How does a protein grip a surface where charged, polar and greasy side chains lie side by side? That was the problem posed by an acylphosphatase from the Parcubacteria group, at a site spanning a helix and a neighboring strand. The binder was a nanobody of 113 residues. All structures and binding outcomes here came from computation, not from measurement.

The target sequence: MKTRLECVISGKVQGVFFRDFIQERAFELGLTGLVSNRHDGTVSFIAEGEKPQLEKLLVAAQAGPARAEVTNIDMQWLEPIGEFFTFSVVAGRE

The starting nanobody: QVQLVESGGGLVQPGRSLRLSCAASGYTIEGELLAWYRQAPGKQRELVASILSPESTYYADSVKGRFTISRDNGKNTVYLQMNSLKPEDTAVYYCNVLGGNYWGQGTQVTVSS

Computed backbone of the complex, before any changes:
């Protein structure tokens, strides 16, 4: 059963290749969506797919890449929209 | 008030086992991402293990196959079963509830002959 996970990740999470890390994990898990940096210093992602795979992405996000330090994740579980066909890093301000 | 209390640490010989417990009060752990961290003297704190569900767990490479994280939602408690302990496992172990950024005061584990 498909579902949607939206997360906002706080901590030392920008400038540490966090978005690339999330995209790689999401690709390995067969998930679609996007990840972006926010102006407040957080990283946000939207992911759609099977709930067990989304849970694995969430656990991976908490661990993060080597240079990151995750201090909080705000998450929402939502009905899927079906708007994504791949998992993208939103290009933008670094 | 939210309180996380670790217990089960101690001094043990290499190759032995310990089971750490972290009991939460003032906060319900069910559905939360729970973790054990450790910090050895002079080193940075590192993530040891985390659990969201039985099928969604993480283990650091240094403990994989030896440590098992688990939870008992009915007792509002998270556990770390530590088998085949090595001297390099010596550290203060902290439990953490990520969603609220809550931390315990830690329990000392010392592995020495």
């Amino acid at each position: 059963m498909k579902t949607r996970l939206e997360c906002v990740i706080s901590g030392k999470v920008q400038g540490v290749f966090f978005r690339d890390f999330i995209q790689e994990r999401a690709f390995e898990l067969g998930l679609t969506g996007l990840v972006s940096n926010r102006h407040d210093g957080t990283v946000s992602f939207i992911a759609e797919g099977e709930k067990p795979q989304l849970e694995k992405l969430l656990v991976a996000a908490q661990a993060g890449p080597a240079r990151a330090e995750v201090t909080n994740i705000d998450m929402q579980w939502l009905e899927p929209i079906g708007e994504f066909f791949t998992f993208s890093v939103v290009a933008g301000r670094e | 008030q939210v309180q996380l209390v670790e217990s089960g640490g101690g001094l043990v010989q290499p190759g032995r086992s310990l089971r750490l417990s972290c009991a939460a009060s003032g906060y319900t752990i069910e559905g939360e991402l729970l973790a054990w961290y450790r910090q050895a003297p002079g080193k940075q704190r590192e993530l040891v293990a985390s659990i969201l569900s039985p099928e969604s767990t993480y283990y650091a490479d240094s403990v994989k196959g030896r440590f098992t994280i688990s939870r008992d939602n009915g007792k509002n408690t998270v556990y770390l079963q530590m088998n085949s302990l090595k001297p390099e496992d010596t550290a203060v172990y902290y439990c953490n509830v990520l969603g609220g950024n809550y931390w315990g005061q830690g329990t000392q584990v010392t592995v020495s002959s």

Numbering runs sequentially along each chain, without an antibody scheme. The nanobody's CDR2 loop faced the target helix around Glu55, Gln62 and Ala63, while CDR3 reached the strand at Asn72 and Ile73. Each round changed the best design so far, called the parent.

## Round 1: position 52

We begin in CDR2, with isoleucine in place of Leu52, which had rested against the target's Glu55 and Leu58. The predicted effect was positive, and this became the parent. Isoleucine kept Glu55 and traded Leu58 for Val59, while the binder's Ser56 gained contact with target Lys56. Branching nearer the backbone probably suited this stretch of helix.

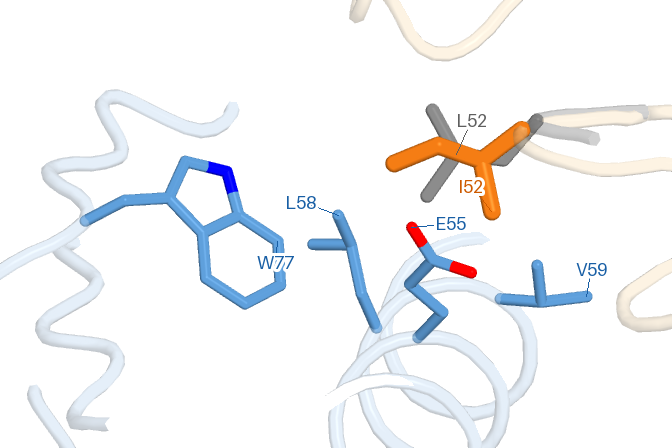
Isoleucine (orange) in place of Leu52 (gray), with target Glu55, Leu58, Val59 and Trp77 in blue. In every panel, a dashed line is a polar contact in that particular model; only those that persist from model to model count as bonds in the text.

## Round 2: positions 58, 98 and 99

Methionine went in place of both Tyr58 and Gly99, and histidine in place of Leu98. Tyr58 had touched the target's Ala63, Leu98 its Gln62 and Ile73, and Gly99 had grazed its Asn72. The modelled interaction got much weaker. No reliable complex emerged, and the blame could not be divided among the changes.

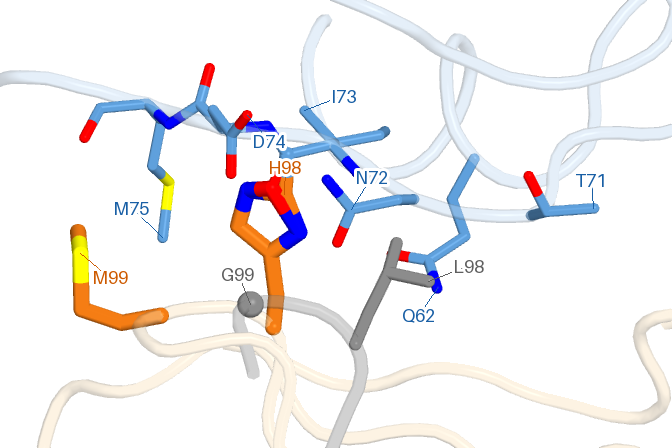
Histidine in place of Leu98 and methionine in place of Gly99, near target Gln62 and Thr71 through Met75.

## Round 3: position 98

Next came arginine in place of Leu98, the CDR3 residue lying against target Gln62 and Ile73. This was predicted to be neutral, so the parent stayed. Arginine hydrogen-bonded to the target's Thr71 backbone and lay along Asn72, Ile73 and Met75. Meanwhile, target Gln62 switched its hydrogen bond from the binder's Ser50 to Tyr37. Gains and losses apparently cancelled.

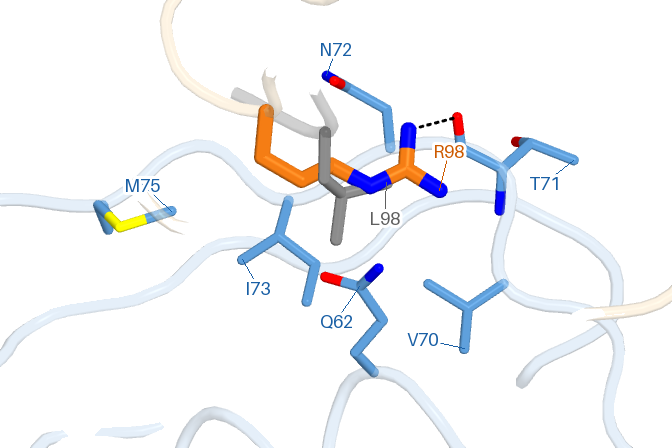
Arginine in place of Leu98, with target Gln62, Thr71, Asn72, Ile73 and Met75.

## Round 4: positions 50, 53 and 56

This round put aspartate in place of Ser50, arginine in place of Ser53 and isoleucine in place of Ser56. The first two serines had hydrogen-bonded to target Gln62 and Glu55, respectively, and the third had touched Glu55 and Lys56. The predicted effect was strongly negative. The binder's placement became uncertain, perhaps because larger side chains crowded CDR2 against the helix.

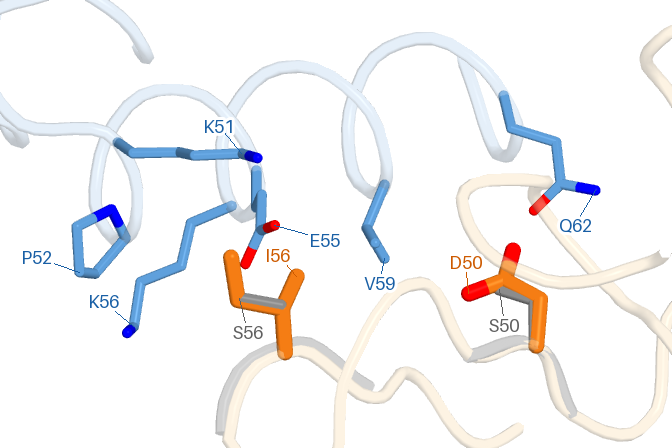
Isoleucine in place of Ser56 and aspartate in place of Ser50, laid onto the parent's pose near target Glu55, Lys56, Val59 and Gln62.

## Round 5: position 99

What about isoleucine in place of Gly99, which only brushed target Asn72? It was predicted to be highly deleterious, leaving no dependable binding arrangement. A side chain branched so near the backbone may have restricted the shape of CDR3.

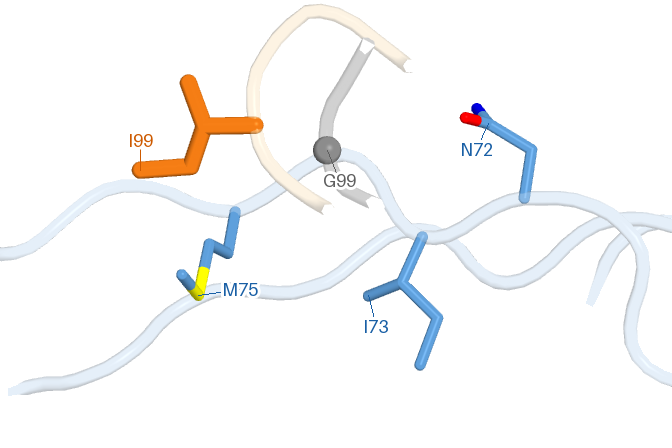
Isoleucine in place of Gly99, beside target Asn72, Ile73 and Met75.

## Round 6: positions 33, 96 and 98

Here we had threonine in place of Leu33 in CDR1, with tyrosine in place of Asn96 and valine in place of Leu98 in CDR3. Both leucines had contacted target Gln62, Leu98 also met Ile73, and Asn96 had skimmed Gln62. The modelled interaction weakened sharply, and no trustworthy complex remained. Reshaping so much around one glutamine may have spoiled the fit.

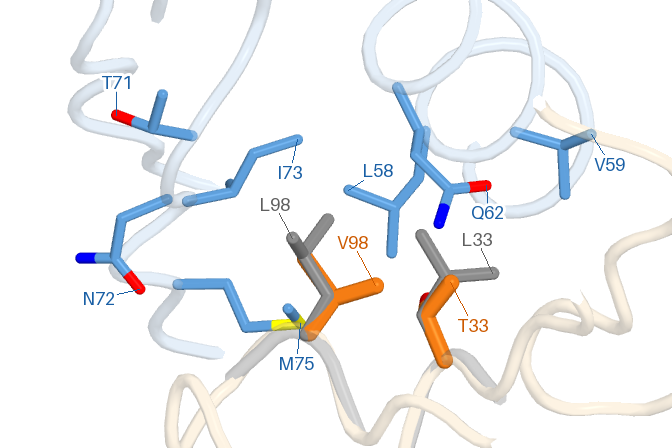
Valine in place of Leu98 and threonine in place of Leu33, laid onto the parent's pose near target Leu58, Gln62 and Ile73.

## Round 7: position 56

Aspartate went in place of Ser56, which sat against the target's Glu55 and Lys56. The effect was predicted to be very negative, with no settled position for the binder. A carboxylate might have paired with the lysine, but repulsion from the glutamate, or the cost of shedding water, plausibly mattered more.

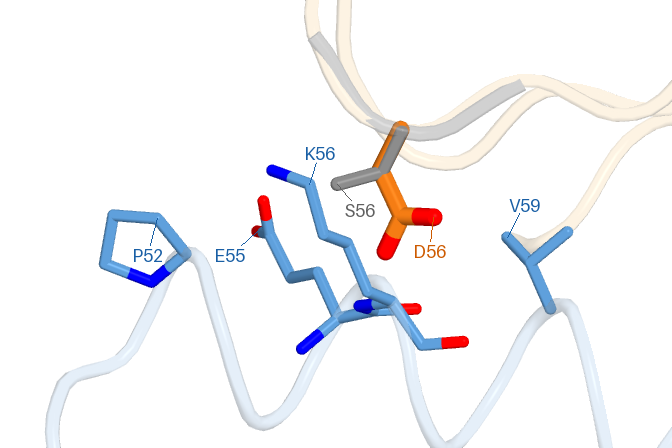
Aspartate in place of Ser56, laid onto the parent's pose near target Pro52, Glu55, Lys56 and Val59.

## Round 8: positions 35, 50 and 98

The changes were valine in place of Ala35, threonine in place of Ser50 and isoleucine in place of Leu98. All three had met target Gln62: Ala35 faintly, Ser50 through a hydrogen bond, and Leu98 while also touching Ile73. Together they were predicted to be severely deleterious. No convincing complex formed, possibly because the new branches left the glutamine too little room.

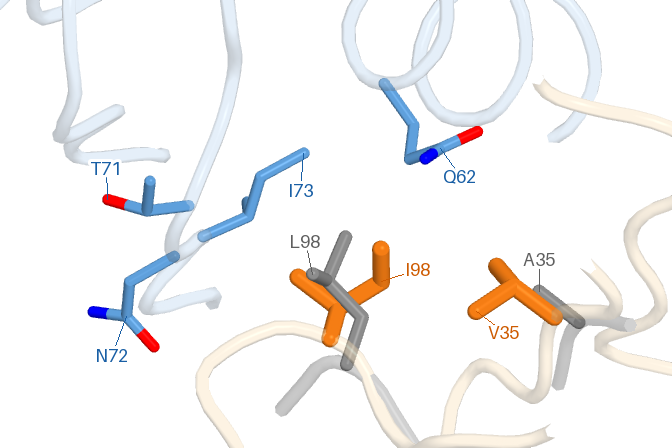
Isoleucine in place of Leu98 and valine in place of Ala35, with target Gln62, Thr71, Asn72 and Ile73.

## Round 9: positions 50, 52 and 57

Back in CDR2, tyrosine went in place of Ser50, arginine in place of Ile52 and valine in place of Thr57. Ser50 had bonded to target Gln62, Ile52 had leaned on Glu55 and Val59, and Thr57 had grazed Val59. The modelled interaction became far weaker and its geometry uncertain. Bulk and charge against the helix were plausible causes, though neither was tested alone.

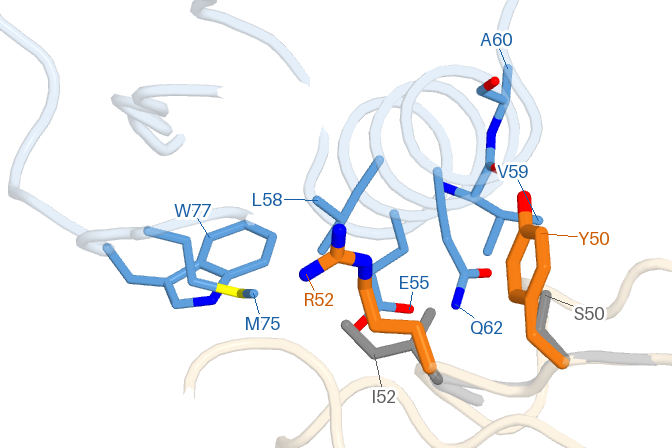
Arginine in place of Ile52 and tyrosine in place of Ser50, laid onto the parent's pose near target Glu55, Leu58, Val59 and Gln62.

## Round 10: position 52

Now consider valine in place of Ile52, the residue resting on target Glu55 and Val59. The predicted effect was heavily negative, with no reliable docking. Valine has isoleucine's branch but one carbon fewer, and leucine had also supported a complex, so reach probably mattered here.

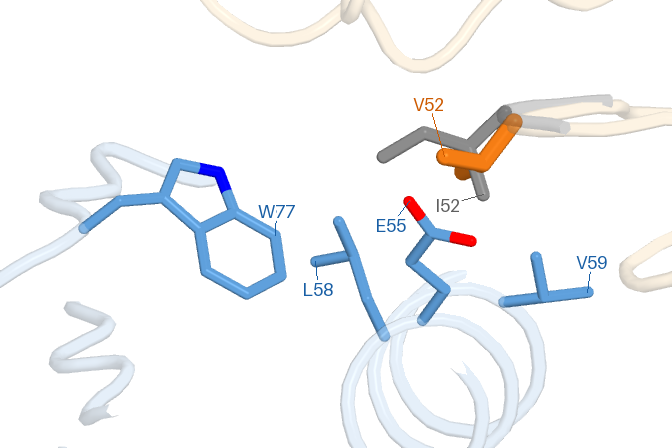
Valine in place of Ile52, with target Glu55, Leu58, Val59 and Trp77.

## Round 11: position 33

Phenylalanine went in place of Leu33, which lay against target Gln62. This change was predicted to be strongly deleterious. The binder found no dependable position, suggesting that a rigid ring did not fit the leucine's space.

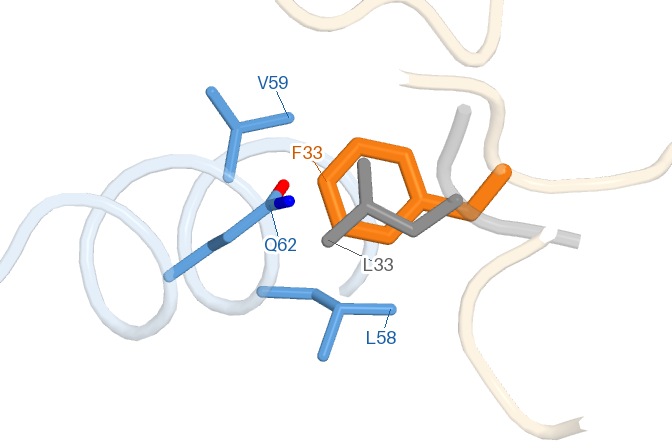
Phenylalanine in place of Leu33, facing target Leu58, Val59 and Gln62.

## Round 12: position 99

This time it was lysine in place of Gly99, still in glancing contact with target Asn72. The modelled interaction got stronger, and the variant became the parent. Lysine only brushed target Met75, too little to explain the gain. Its unbranched chain may have suited the loop better than isoleucine had, although methionine, also unbranched, had been part of round 2's losing combination.

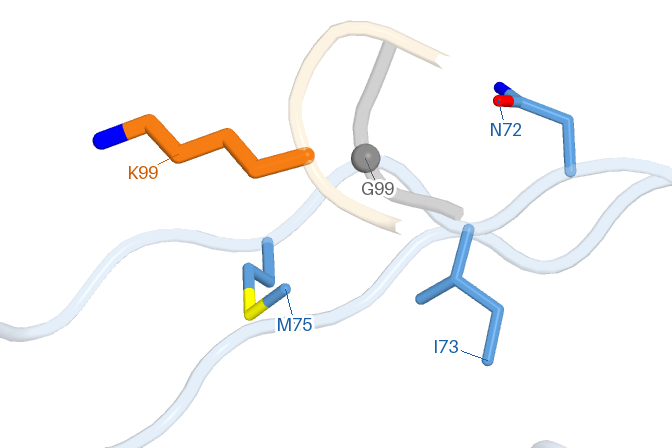
Lysine in place of Gly99, beside target Asn72, Ile73 and Met75.

## Round 13: positions 33 and 58

Isoleucine went in place of Leu33, which now touched target Leu58 and Gln62, and methionine in place of Tyr58, which covered target Ala63. The predicted effect was sharply negative, and no credible complex remained. Altered branching or the missing ring could each have loosened the fit on the helix.

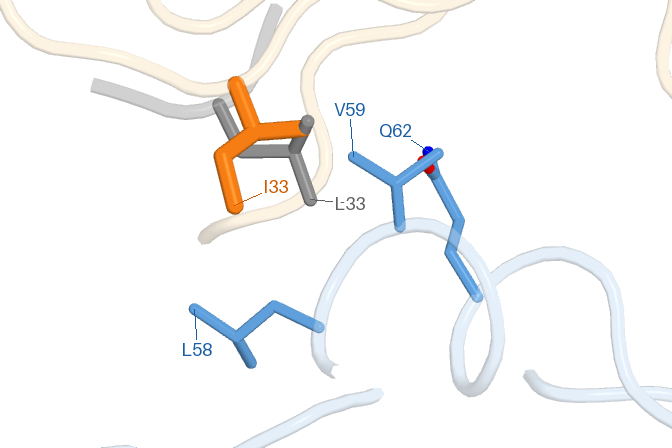
Isoleucine in place of Leu33, facing target Leu58, Val59 and Gln62.

## Round 14: positions 55 and 58

Proline went in place of both the binder's own Glu55 and its Tyr58. The glutamate's backbone had hydrogen-bonded to target Lys56, and the tyrosine had rested on target Ala63. The modelled interaction got much weaker, without a well-defined complex. Proline restricts the backbone and lacks an amide hydrogen, so the pair may have distorted CDR2.

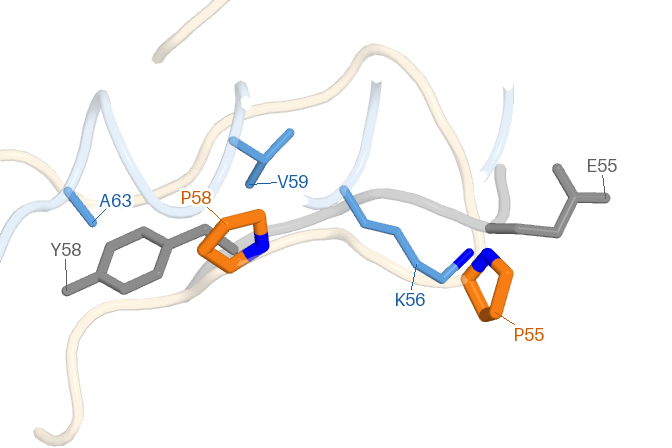
Prolines in place of the binder's Tyr58 and Glu55, laid onto the parent's pose near target Lys56, Val59 and Ala63.

## Round 15: positions 56 and 98

Alanine went in place of Ser56, then touching target Glu55, and in place of Leu98, then touching target Ile73. The pair was predicted to be highly beneficial and was carried forward. Ala56 met both Glu55 and Lys56 of the target, while Ala98 only skimmed Gln62, Asn72, Ile73 and Met75. The binder's Glu55 lost its backbone bond to Lys56. Smaller side chains may have let the surfaces settle together, but neither change could be credited alone.

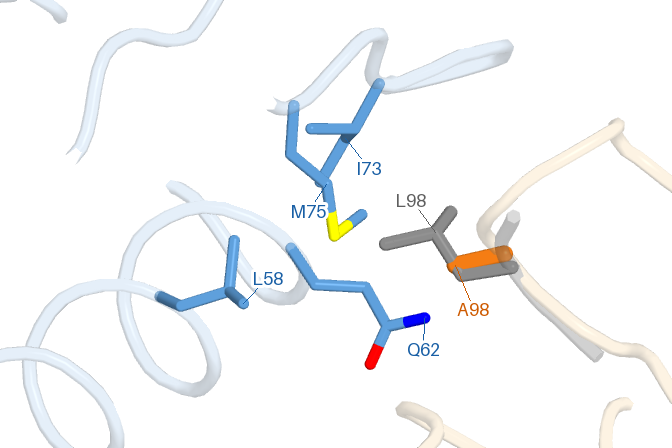
Alanine in place of Leu98, with target Leu58, Gln62, Ile73 and Met75.

## Round 16: position 32

In CDR1, glutamine went in place of Glu32, which had no lasting contact with the target. The predicted effect was neutral, and the parent was kept. Glutamine also stayed clear of the target, which likely explained the indifference. Elsewhere, Ile52 gained contact with target Val59 and Lys99 bonded to the target's Met75 backbone, without a net benefit.

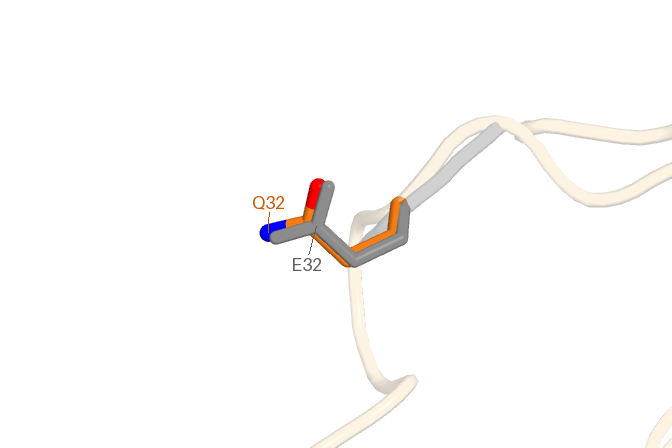
Glutamine in place of Glu32, with no target residue close enough to be drawn.

## Round 17: positions 32, 34 and 53

Glutamine in place of Glu32 returned, with valine in place of Leu34 and asparagine in place of Ser53. Only Ser53 had a steady contact, by now a faint one with target Glu55. The modelled interaction got stronger, and all three were kept. Asn53 hydrogen-bonded to that glutamate, Ile52 gained target Leu58 and Val59, and Lys99 settled onto target Met75. Gln32 and Val34 remained off the interface. The longer reach of asparagine was a plausible cause, though an indirect contribution from CDR1 could not be excluded.

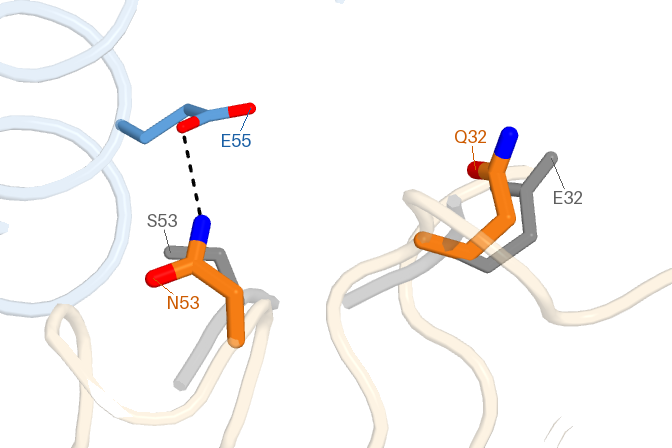
Asparagine in place of Ser53 and glutamine in place of Glu32, with target Glu55.

## What the target wanted

The best design came from round 17 and carried Gln32, Val34, Ile52, Asn53, Ala56, Ala98 and Lys99. Its modelled interaction was far stronger than the starting one, with a confidently predicted interface.

The final nanobody: QVQLVESGGGLVQPGRSLRLSCAASGYTIEGQLVAWYRQAPGKQRELVASIINPEATYYADSVKGRFTISRDNGKNTVYLQMNSLKPEDTAVYYCNVAKGNYWGQGTQVTVSS

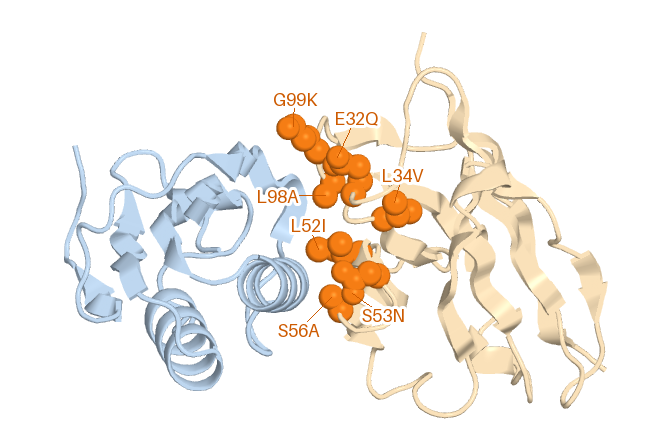
The final complex, with the target pale blue, the binder pale orange and side chains that differ from the start as orange spheres.

The predictions favored a close, largely nonpolar fit along the target helix. The binder's Ile52 covered target Glu55, Leu58 and Val59, its Leu33 met Leu58 and Gln62, and its framework Leu47 and CDR2 Tyr58 rested on Ala63. Uncharged hydrogen-bonding partners completed that face: Ser50 for target Gln62, and Asn53 for target Glu55. Alanines at binder positions 56 and 98 were favored as a pair. Along the target strand, the binder's Lys99 lay on Met75 and its Asn101 on Asn72.

The clearest things to avoid, each predicted to be deleterious alone, were phenylalanine at binder position 33, the shorter valine at 52, aspartate at 56 and isoleucine at 99. Replacing Ser50 or Tyr58 also fared badly, though only combinations were tried. Overall, the predictions favored side chains sized closely to the helix, with polar groups placed where a partner awaited them.